The target is a subunit of the SCF E3 ubiquitin ligase complex, or one domain of it: MAPMKLLSSDNVEIEVEKEVAERSVLIKNMLEDVGDTTVGAPIPIPNVNEGVLRKVIEWCEHHRNDPPQPADEDSDSRKKSTDIEEWDQKFMQVDQEMLFEIILAANYLDIKPLLDVGCKTVANMIKGKSPEEIRKTFNIQNDFTPEEEDQIRRENEWAEDR

The starting binder is a nanobody, numbered sequentially along its chain: QVQLVESGGGVVQPGRSLRLSCAASGFYFVLILMGWYRQAPGKQRELVARIFIADGDTNYADSVKGRFTISRDNSKNTMYLQMNSLKPEDTAVYYCAAFSLVPGATLYEYWGQGTQVTVSS

Predicted starting complex, target first:
Amino acid sequence: MAPMKLLSSDNVEIEVEKEVAERSVLIKNMLEDVGDTTVGAPIPIPNVNEGVLRKVIEWCEHHRNDPPQPADEDSDSRKKSTDIEEWDQKFMQVDQEMLFEIILAANYLDIKPLLDVGCKTVANMIKGKSPEEIRKTFNIQNDFTPEEEDQIRRENEWAEDR
Amino acid sequence: QVQLVESGGGVVQPGRSLRLSCAASGFYFVLILMGWYRQAPGKQRELVARIFIADGDTNYADSVKGRFTISRDNSKNTMYLQMNSLKPEDTAVYYCAAFSLVPGATLYEYWGQGTQVTVSS
């Protein structure tokens, strides 16, 4: 067990066990690149504030001993949104803003199981709804100009493509 | 720029099959679902089929259940609609759509330009 520190985007240091933090592929790769001989210095996480980062760490601590998931073929995807375990369901009982922040953080930190649970939670919220009902429920923005879309992309490169 | 490009439309006789493709290009954030919608002249756009990305769960309009199958190939970032036993009432412009989670806690909606499917003798 090797404790380490993460630094949130709002400059809060959070102590976490290395094994727990390495559930994030991003953090695992950073540690492999620099090694832990730079110990004592926190690892900056520049796009995730303290509140969200603590939620992500809580999830990773609960799931620290999960076995690796088998590879799935996308053409034969049979997993169902109803396959969210009880602990994860309770974990995702947060307001919509926090839910979306957790999902975006899981994508950024490359924590695929957390991303999957988050996206299944959103899927369950919108199943049975028409596009118009989804727009009203989530206040969807659907009229961005190409220039606006480019601006959002440049400002949020950290969140691109998981 | 995110672009959704449909292909595979055409004119076919009743009872025949078509396979539509939707290729996504550019970047997107966290993709939640993709789907096919259609609009006949003078009618409102309606859901045909959609697939949820996280678990592969699908929804179909009652009018197409058993005849149409939606699928997705993650390696090619392409969604398909296999349309069997086509009927004249399936005539419409078919649109590919995607919903993505965007920073700022917002879902963003992307649409393709559409591909025409015409079923007539």
């Amino acid at each position: 067990m090797a404790p380490m520190k993460l630094l949130s985007s709002d400059n809060v240091e959070i102590e976490v066990e290395k094994e727990v933090a390495e559930r994030s592929v991003l953090i695992k790769n950073m540690l492999e690149d620099v090694g832990d001989t730079t110990v004592g210095a926190p690892i900056p996480i520049p796009n995730v504030n303290e509140g969200v980062l603590r939620k992500v760490i809580e999830w990773c601590e609960h799931h620290r001993n999960d076995p690796p998931q088998p590879a799935d073929e996308d053409s034969d995807s049979r997993k169902k949104s109803t396959d969210i375990e009880e602990w994860d369901q309770k974990f995702m009982q947060v307001d919509q803003e926090m839910l979306f922040e957790i999902i975006l953080a899981a994508n950024y930190l490359d924590i695929k199981p957390l991303l999957d649970v988050g996206c299944k939670t959103v899927a369950n919220m919108i199943k049975g709804k028409s596009p118009e009902e989804i727009r009203k429920t989530f206040n969807i923005q659907n009229d961005f100009t190409p220039e606006e879309e480019d601006q959002i992309r440049r400002e949020n490169e950290w969140a691109e493509d998981r | 720029q995110v672009q959704l490009v449909e292909s595979g439309g055409g004119v076919v006789q009743p009872g025949r099959s078509l396979r539509l493709s939707c290729a996504a290009s550019g970047f997107y954030f966290v993709l939640i679902l993709m789907g096919w919608y259609r609009q006949a002249p003078g009618k409102q756009r309606e859901l045909v089929a959609r697939i949820f990305i996280a678990d592969g769960d699908t929804n179909y309009a009652d009018s197409v259940k058993g005849r149409f199958t939606i699928s997705r190939d993650n390696s090619k970032n392409t969604m398909y609609l296999q349309m069997n036993s086509l009927k004249p009432e399936d005539t419409a412009v078919y649109y590919c759509a995607a919903f993505s989670l965007v920073p700022g806690a917002t879902l963003y909606e992307y649409w393709g330009q559409g591909t025409q499917v015409t079923v007539s003798s």

All structures and outcomes here are computed predictions, with nothing measured at the bench.

We begin with L33W+L101M. The binder's Leu33, in CDR1, rests on target Ile126, and its Leu101, in CDR3, sits against target Phe100, Ile103 and Leu104. Predicted binding is reduced, so the start remains the running best. Both new side chains keep the same partners, while binder Arg50 moves its hydrogen bond from the target backbone at Lys129 to Ile126. Shape may be the problem, but we cannot say which substitution is responsible.

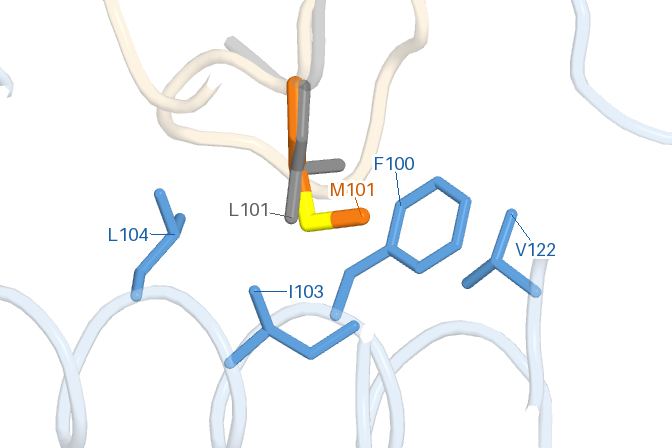
L101M near target Phe100, Ile103 and Leu104, with the old side chain gray, the new one orange and target residues blue. Each close-up shows one of several predicted models, with close polar atoms joined by dashes; the description keeps to bonds found in a majority of the models.

Now take F52S, in CDR2, where the phenylalanine ring lies across target Ala123, Ile126 and Lys127. This mutant is predicted to bind much more weakly. Serine only grazes target Ile126, and the nanobody docks differently, which suggests that the ring's broad nonpolar face helps hold it in place.

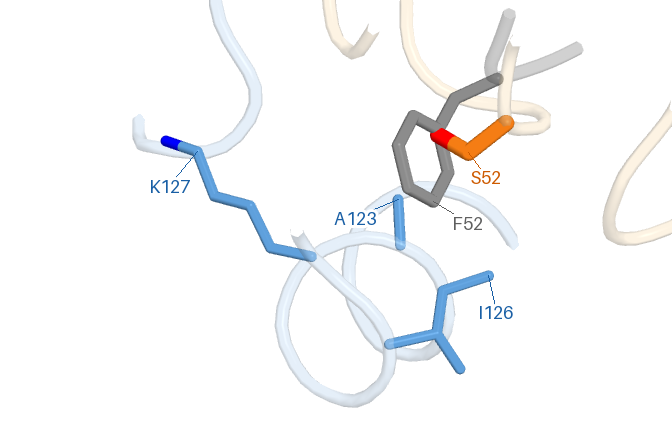
F52S beside target Ala123, Ile126 and Lys127.

Y108P replaces a CDR3 tyrosine that leans on target Gln141 and Phe144. Predicted binding is greatly reduced, and the nanobody can no longer be placed with confidence. Proline removes the aromatic ring and also constrains the backbone, so it may distort this stretch of the loop.

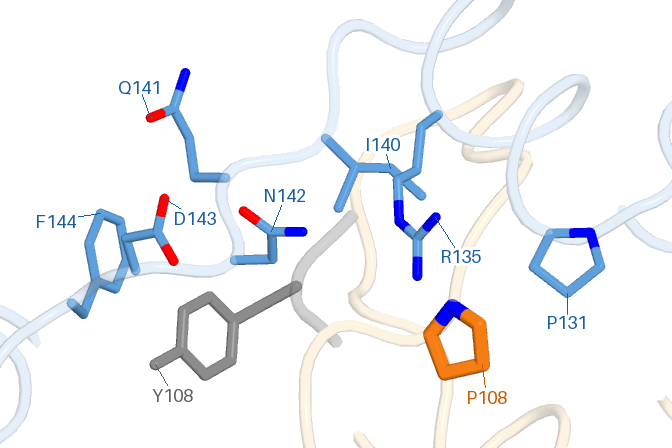
Y108P laid onto the earlier pose, near target Gln141, Asp143 and Phe144.

Over in CDR1, V30S changes a valine that nestles among target Ile103, Asn107 and Leu115. The prediction is much weaker binding. Serine merely brushes target Asn107 and Asp161, and binder Asp55 loses its salt bridge to target Lys127. A small polar side chain is probably a poor match for this largely hydrophobic patch.

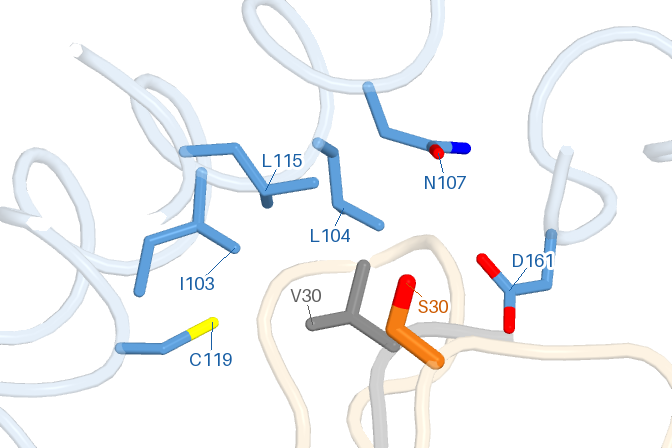
V30S with target Ile103, Asn107, Leu115 and Asp161.

Consider L101W+E109L. Binder Leu101 contacts target Phe100, Ile103 and Leu104, while binder Glu109 forms a salt bridge with target Arg135 and touches Asn142. Predicted binding is sharply reduced, leaving no reliable arrangement to inspect. Tryptophan may be too bulky, and leucine cannot pair with arginine, but this mutant does not separate the two effects.

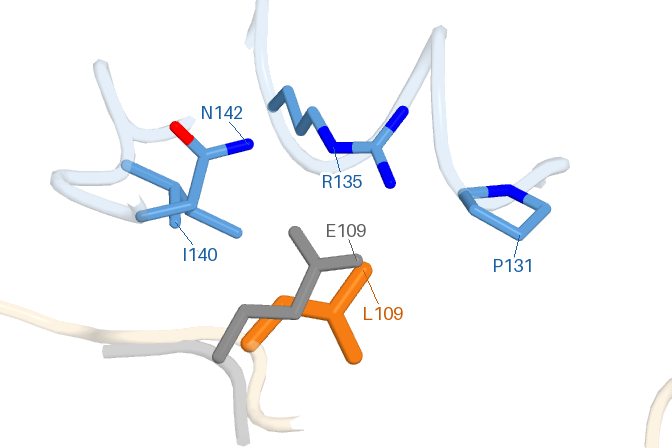
E109L laid onto the earlier pose, near target Arg135 and Asn142.

With L107R we change a CDR3 leucine that lies against target Phe138 and Ile140 and shares a backbone hydrogen bond with Gln141. The mutant is predicted to bind far more weakly. The nanobody sits differently, with the arginine paired to target Glu149. The original hydrophobic site probably cannot accommodate a charge, and the new salt bridge does not appear to compensate.

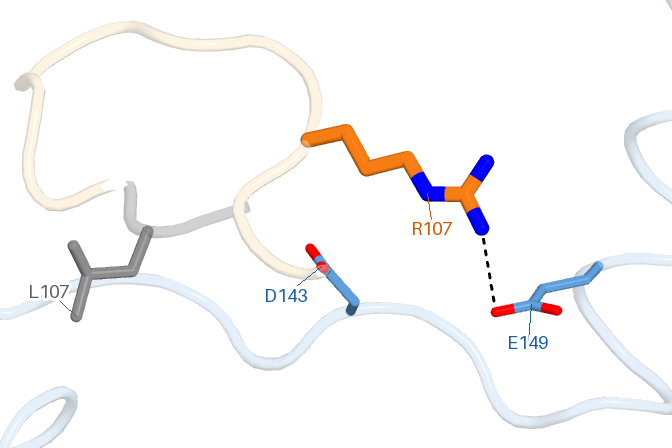
L107R near target Asp143 and Glu149, with the old binder laid onto the new pose.

E109K reverses the charge of the glutamate that pairs with target Arg135. Predicted binding is greatly reduced, and no dependable pose emerges. Repulsion between lysine and arginine is a likely cause. Because this substitution comes alone, it points directly to the importance of binder Glu109.

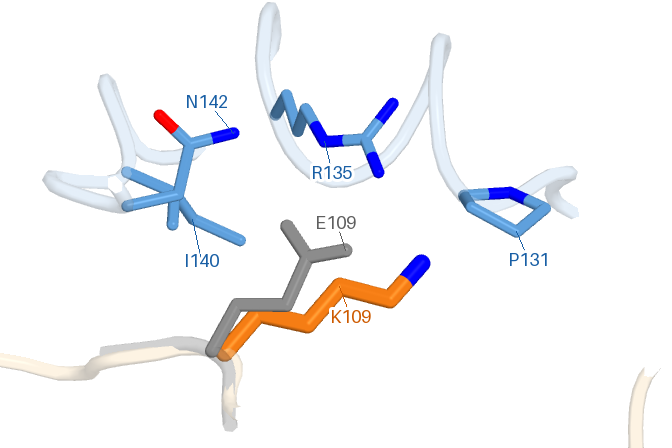
E109K laid onto the earlier pose, near target Arg135 and Asn142.

Next, L101I swaps leucine for its isomer at the contact with target Phe100, Ile103 and Leu104. Predicted binding is improved, and this mutant becomes the running best. Isoleucine touches the same residues, while binder Ala105 loses target Phe100 and binder Leu107 loses its hydrogen bond to target Gln141. The contacts do not explain the gain, though branching nearer the backbone might fit this helix better.

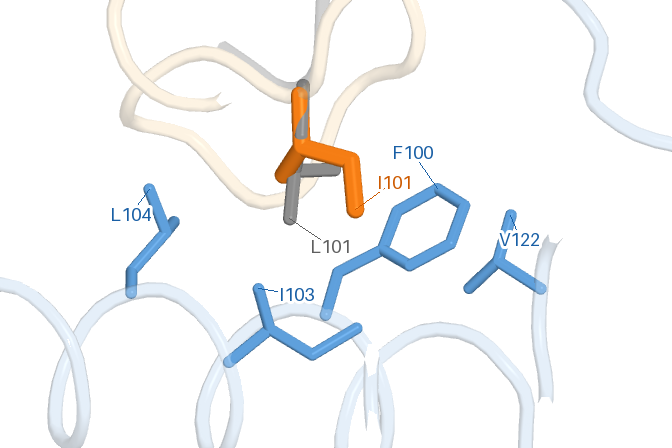
L101I against target Phe100, Ile103 and Leu104.

On that background, F99L shrinks a CDR3 residue that touches target Ile134 and Ile140. The mutant is predicted to bind more tightly, so we carry F99L forward too. Leucine keeps only target Ile140, but the backbones of binder Leu107 and Glu109 now hydrogen-bond to that of target Gln141, and binder Leu47 reaches target Pro131. The smaller side chain may let the surrounding surfaces settle together.

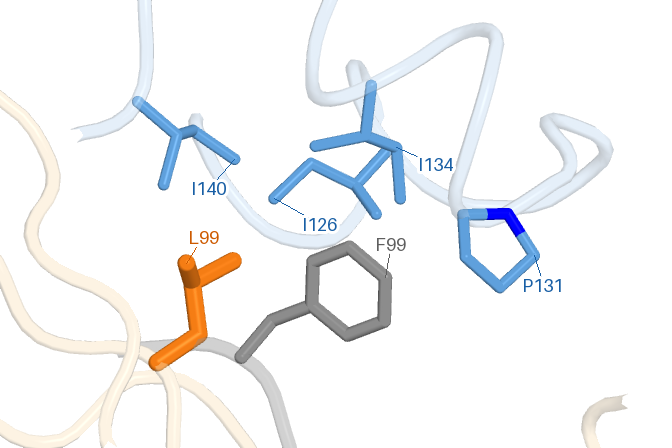
F99L with target Pro131, Ile134 and Ile140.

L99F+V102T restores phenylalanine where leucine meets target Ile140, and alters a binder valine that just skims target Leu104. Predicted binding is reduced. The ring regains target Ile134, threonine stays as marginal as valine, and binder Leu47 parts from target Pro131. That fits a preference for leucine at binder position 99, although V102T may contribute.

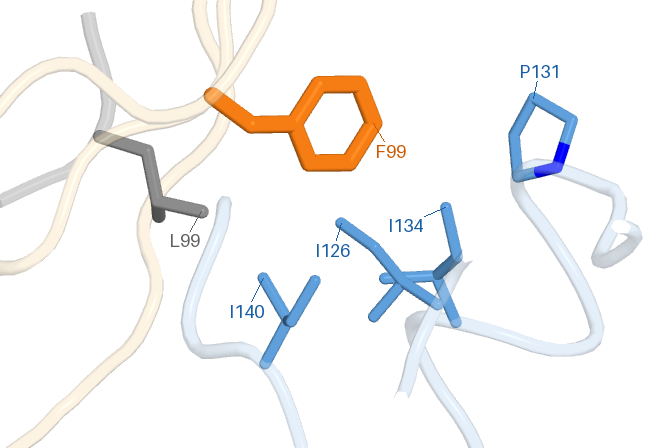
L99F with target Pro131, Ile134 and Ile140.

Back in CDR2, F52N puts an amide in place of the ring covering target Ala123, Ile126 and Lys127. This mutant is predicted to bind more weakly. Asparagine retains only target Ala123, the nanobody shifts, and binder Asp57 loses its salt bridge to target Lys127. As with serine, a smaller polar group seems unable to replace the ring.

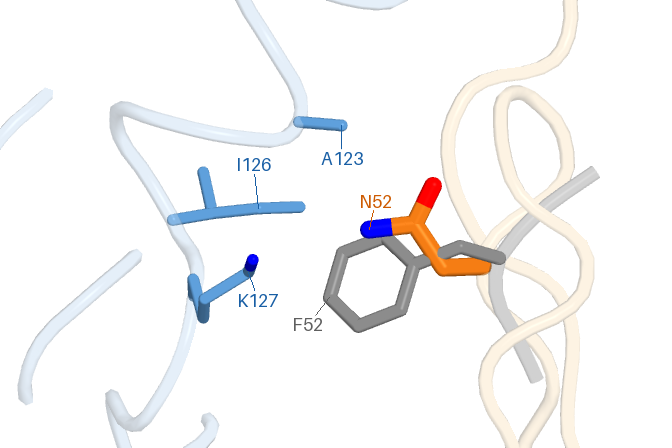
F52N beside target Ala123, Ile126 and Lys127.

What about I101L+Y110S? Binder Ile101 sits on target Phe100, Ile103 and Leu104, while binder Tyr110 hardly reaches target Asp143. Predicted binding is essentially unchanged, and the running best stays. Leucine keeps the same partners, and serine makes no lasting contact. Isoleucine's earlier advantage may depend on the background, or Y110S may offset its loss.

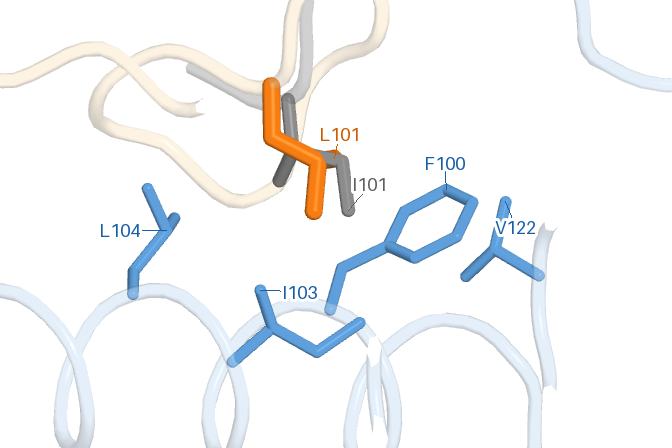
I101L against target Phe100, Ile103 and Leu104.

I101W+A105F enlarges both that isoleucine on the target's hydrophobic patch and a CDR3 alanine lying against target Glu97 and Glu101. The prediction is far weaker binding. Tryptophan still contacts target Phe100, Ile103 and Leu104, and the new phenylalanine touches Phe100 as well as both glutamates. Added contact is therefore no guarantee. Crowding against the helix is plausible, but neither substitution is tested alone.

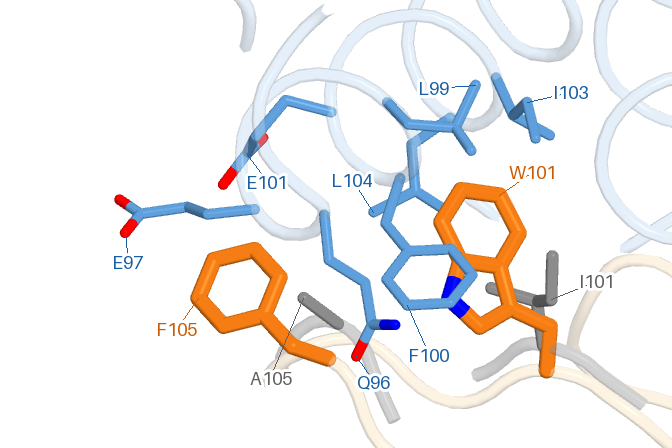
I101W+A105F near target Glu97, Phe100, Glu101 and Leu104, with the old binder laid onto the new pose.

In L31I+T106I, binder Leu31 has no regular target partner, and binder Thr106 lightly touches target Phe100, Asn139 and Gln141. Predicted binding is about the same, so neither substitution is kept. Ile31 remains out of steady contact, while Ile106 settles against target Gln141. Both positions seem tolerant of these modest changes.

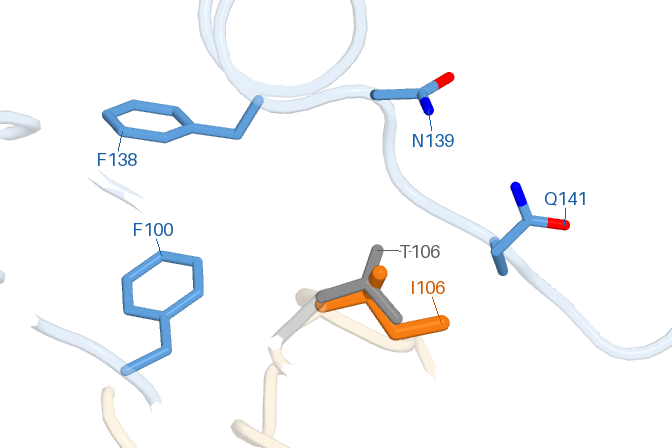
T106I with target Phe100, Asn139 and Gln141.

G56Q adds a side chain to a CDR2 glycine that has no consistent contact with the target. It leaves predicted binding roughly unchanged and is not carried forward. Glutamine does reach target Arg78, but this contact is perhaps too peripheral to matter.

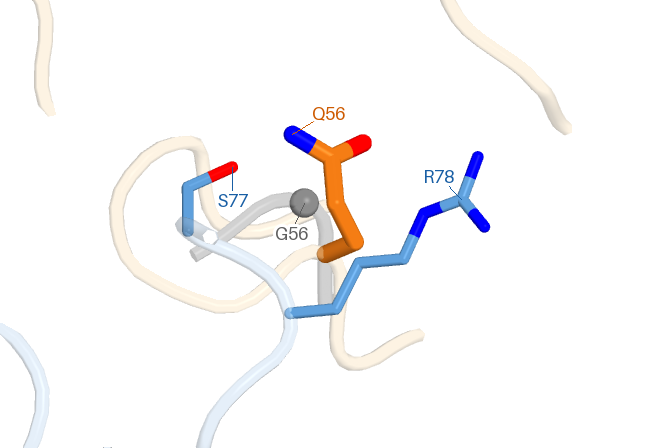
G56Q near target Ser77 and Arg78.

Now for Y108K+Y110K. In the running best, Tyr108 rests on target Gln141 and Asp143, and Tyr110 grazes that same aspartate. Predicted binding is greatly reduced. Binder Lys108 touches target Ile140 and makes a backbone hydrogen bond to Asp143, while binder Lys110 finds no steady partner. The nanobody shifts, and its Val30 comes away from target Ile103 and Asn107. Losing the ring at 108 may matter, as Y108P also suggests, but so may the added charges.

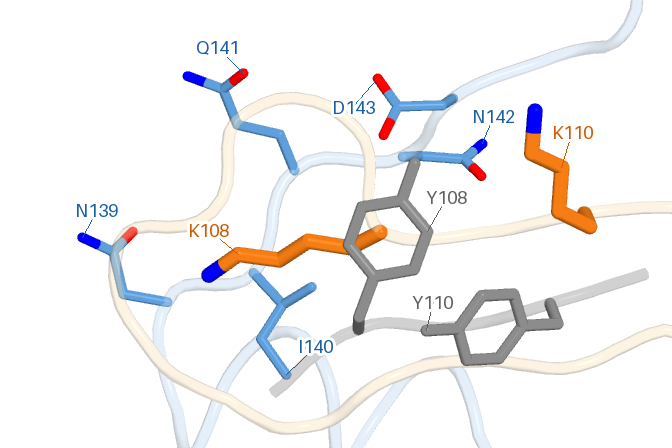
Y108K+Y110K along target Ile140, Gln141 and Asp143.

Y28G+S100A trims a CDR1 tyrosine and a CDR3 serine, neither of which holds a steady target contact in the running best. Predicted binding is improved, and both substitutions are carried forward. Glycine only brushes target Leu104, and alanine has no regular partner, so the contacts offer little explanation. Either change might help its loop adopt a suitable shape.

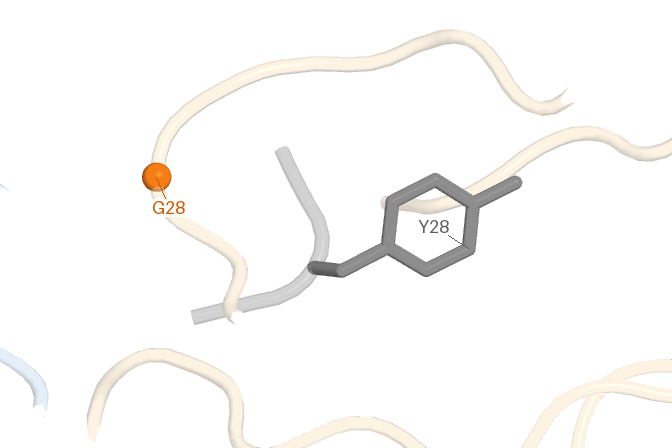
Y28G with the old binder laid onto the new pose and no target residue near enough to draw.

L33D places a carboxylate where the binder's leucine meets target Ile126. This mutant is predicted to bind more weakly, so leucine stays. Aspartate scarcely reaches Ile126, while binder Ile32 loses target Cys119 and binder Phe52 loses target Ala123. A short, charged side chain probably loosens the hydrophobic packing along this helix.

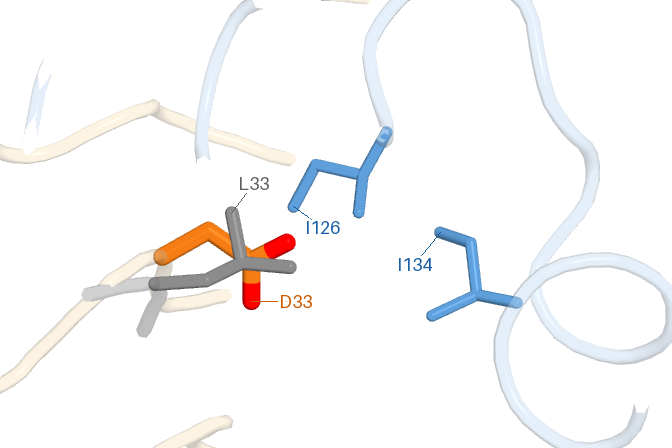
L33D with target Ile126 and Ile134.

The overall best is Y28G+F99L+S100A+L101I, predicted to bind far more tightly than the start, with a confidently modelled interface: QVQLVESGGGVVQPGRSLRLSCAASGFGFVLILMGWYRQAPGKQRELVARIFIADGDTNYADSVKGRFTISRDNSKNTMYLQMNSLKPEDTAVYYCAALAIVPGATLYEYWGQGTQVTVSS

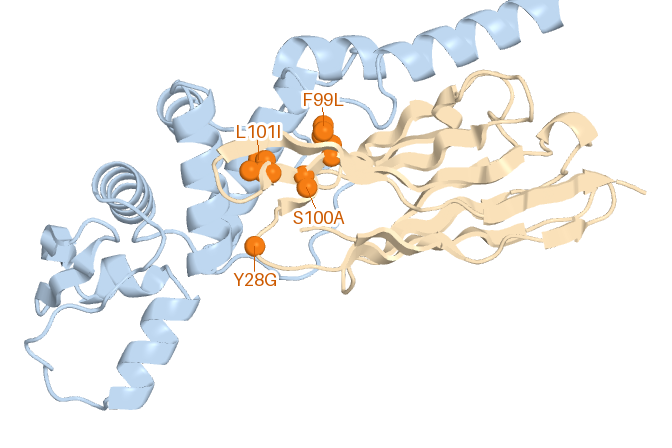
The final complex, with the target pale blue, the binder pale orange and side chains that differ from the start as orange spheres.

So what does this target want from a binder? The predictions favor well-fitted hydrophobic side chains along its helices: binder Val30 against target Ile103 and Leu115, binder Leu33 against target Ile126, and the binder's Phe52 ring across target Ala123, Ile126 and Lys127. In CDR3 they favor medium-sized aliphatic residues, with Leu99 on target Ile140, Leu107 on target Phe100, Phe138 and Ile140, and Ile101, or perhaps leucine, on target Phe100, Ile103 and Leu104.

Around that core, the predictions favor acidic residues facing the target's positive charges, above all binder Glu109 opposite target Arg135. Binder Asp55 and Asp57 also pair with target Lys127, though neither is varied here. Tyrosine fares best at binder position 108, and the binder's Gly28 and Ala100 are favored as a pair.

They argue against polar or charged residues at binder positions 30, 33, 52 and 107, against proline at 108 and against a positive charge at 109. Less certainly, since the evidence comes from paired substitutions, they also discourage large aromatic rings at binder positions 33, 101 and 105.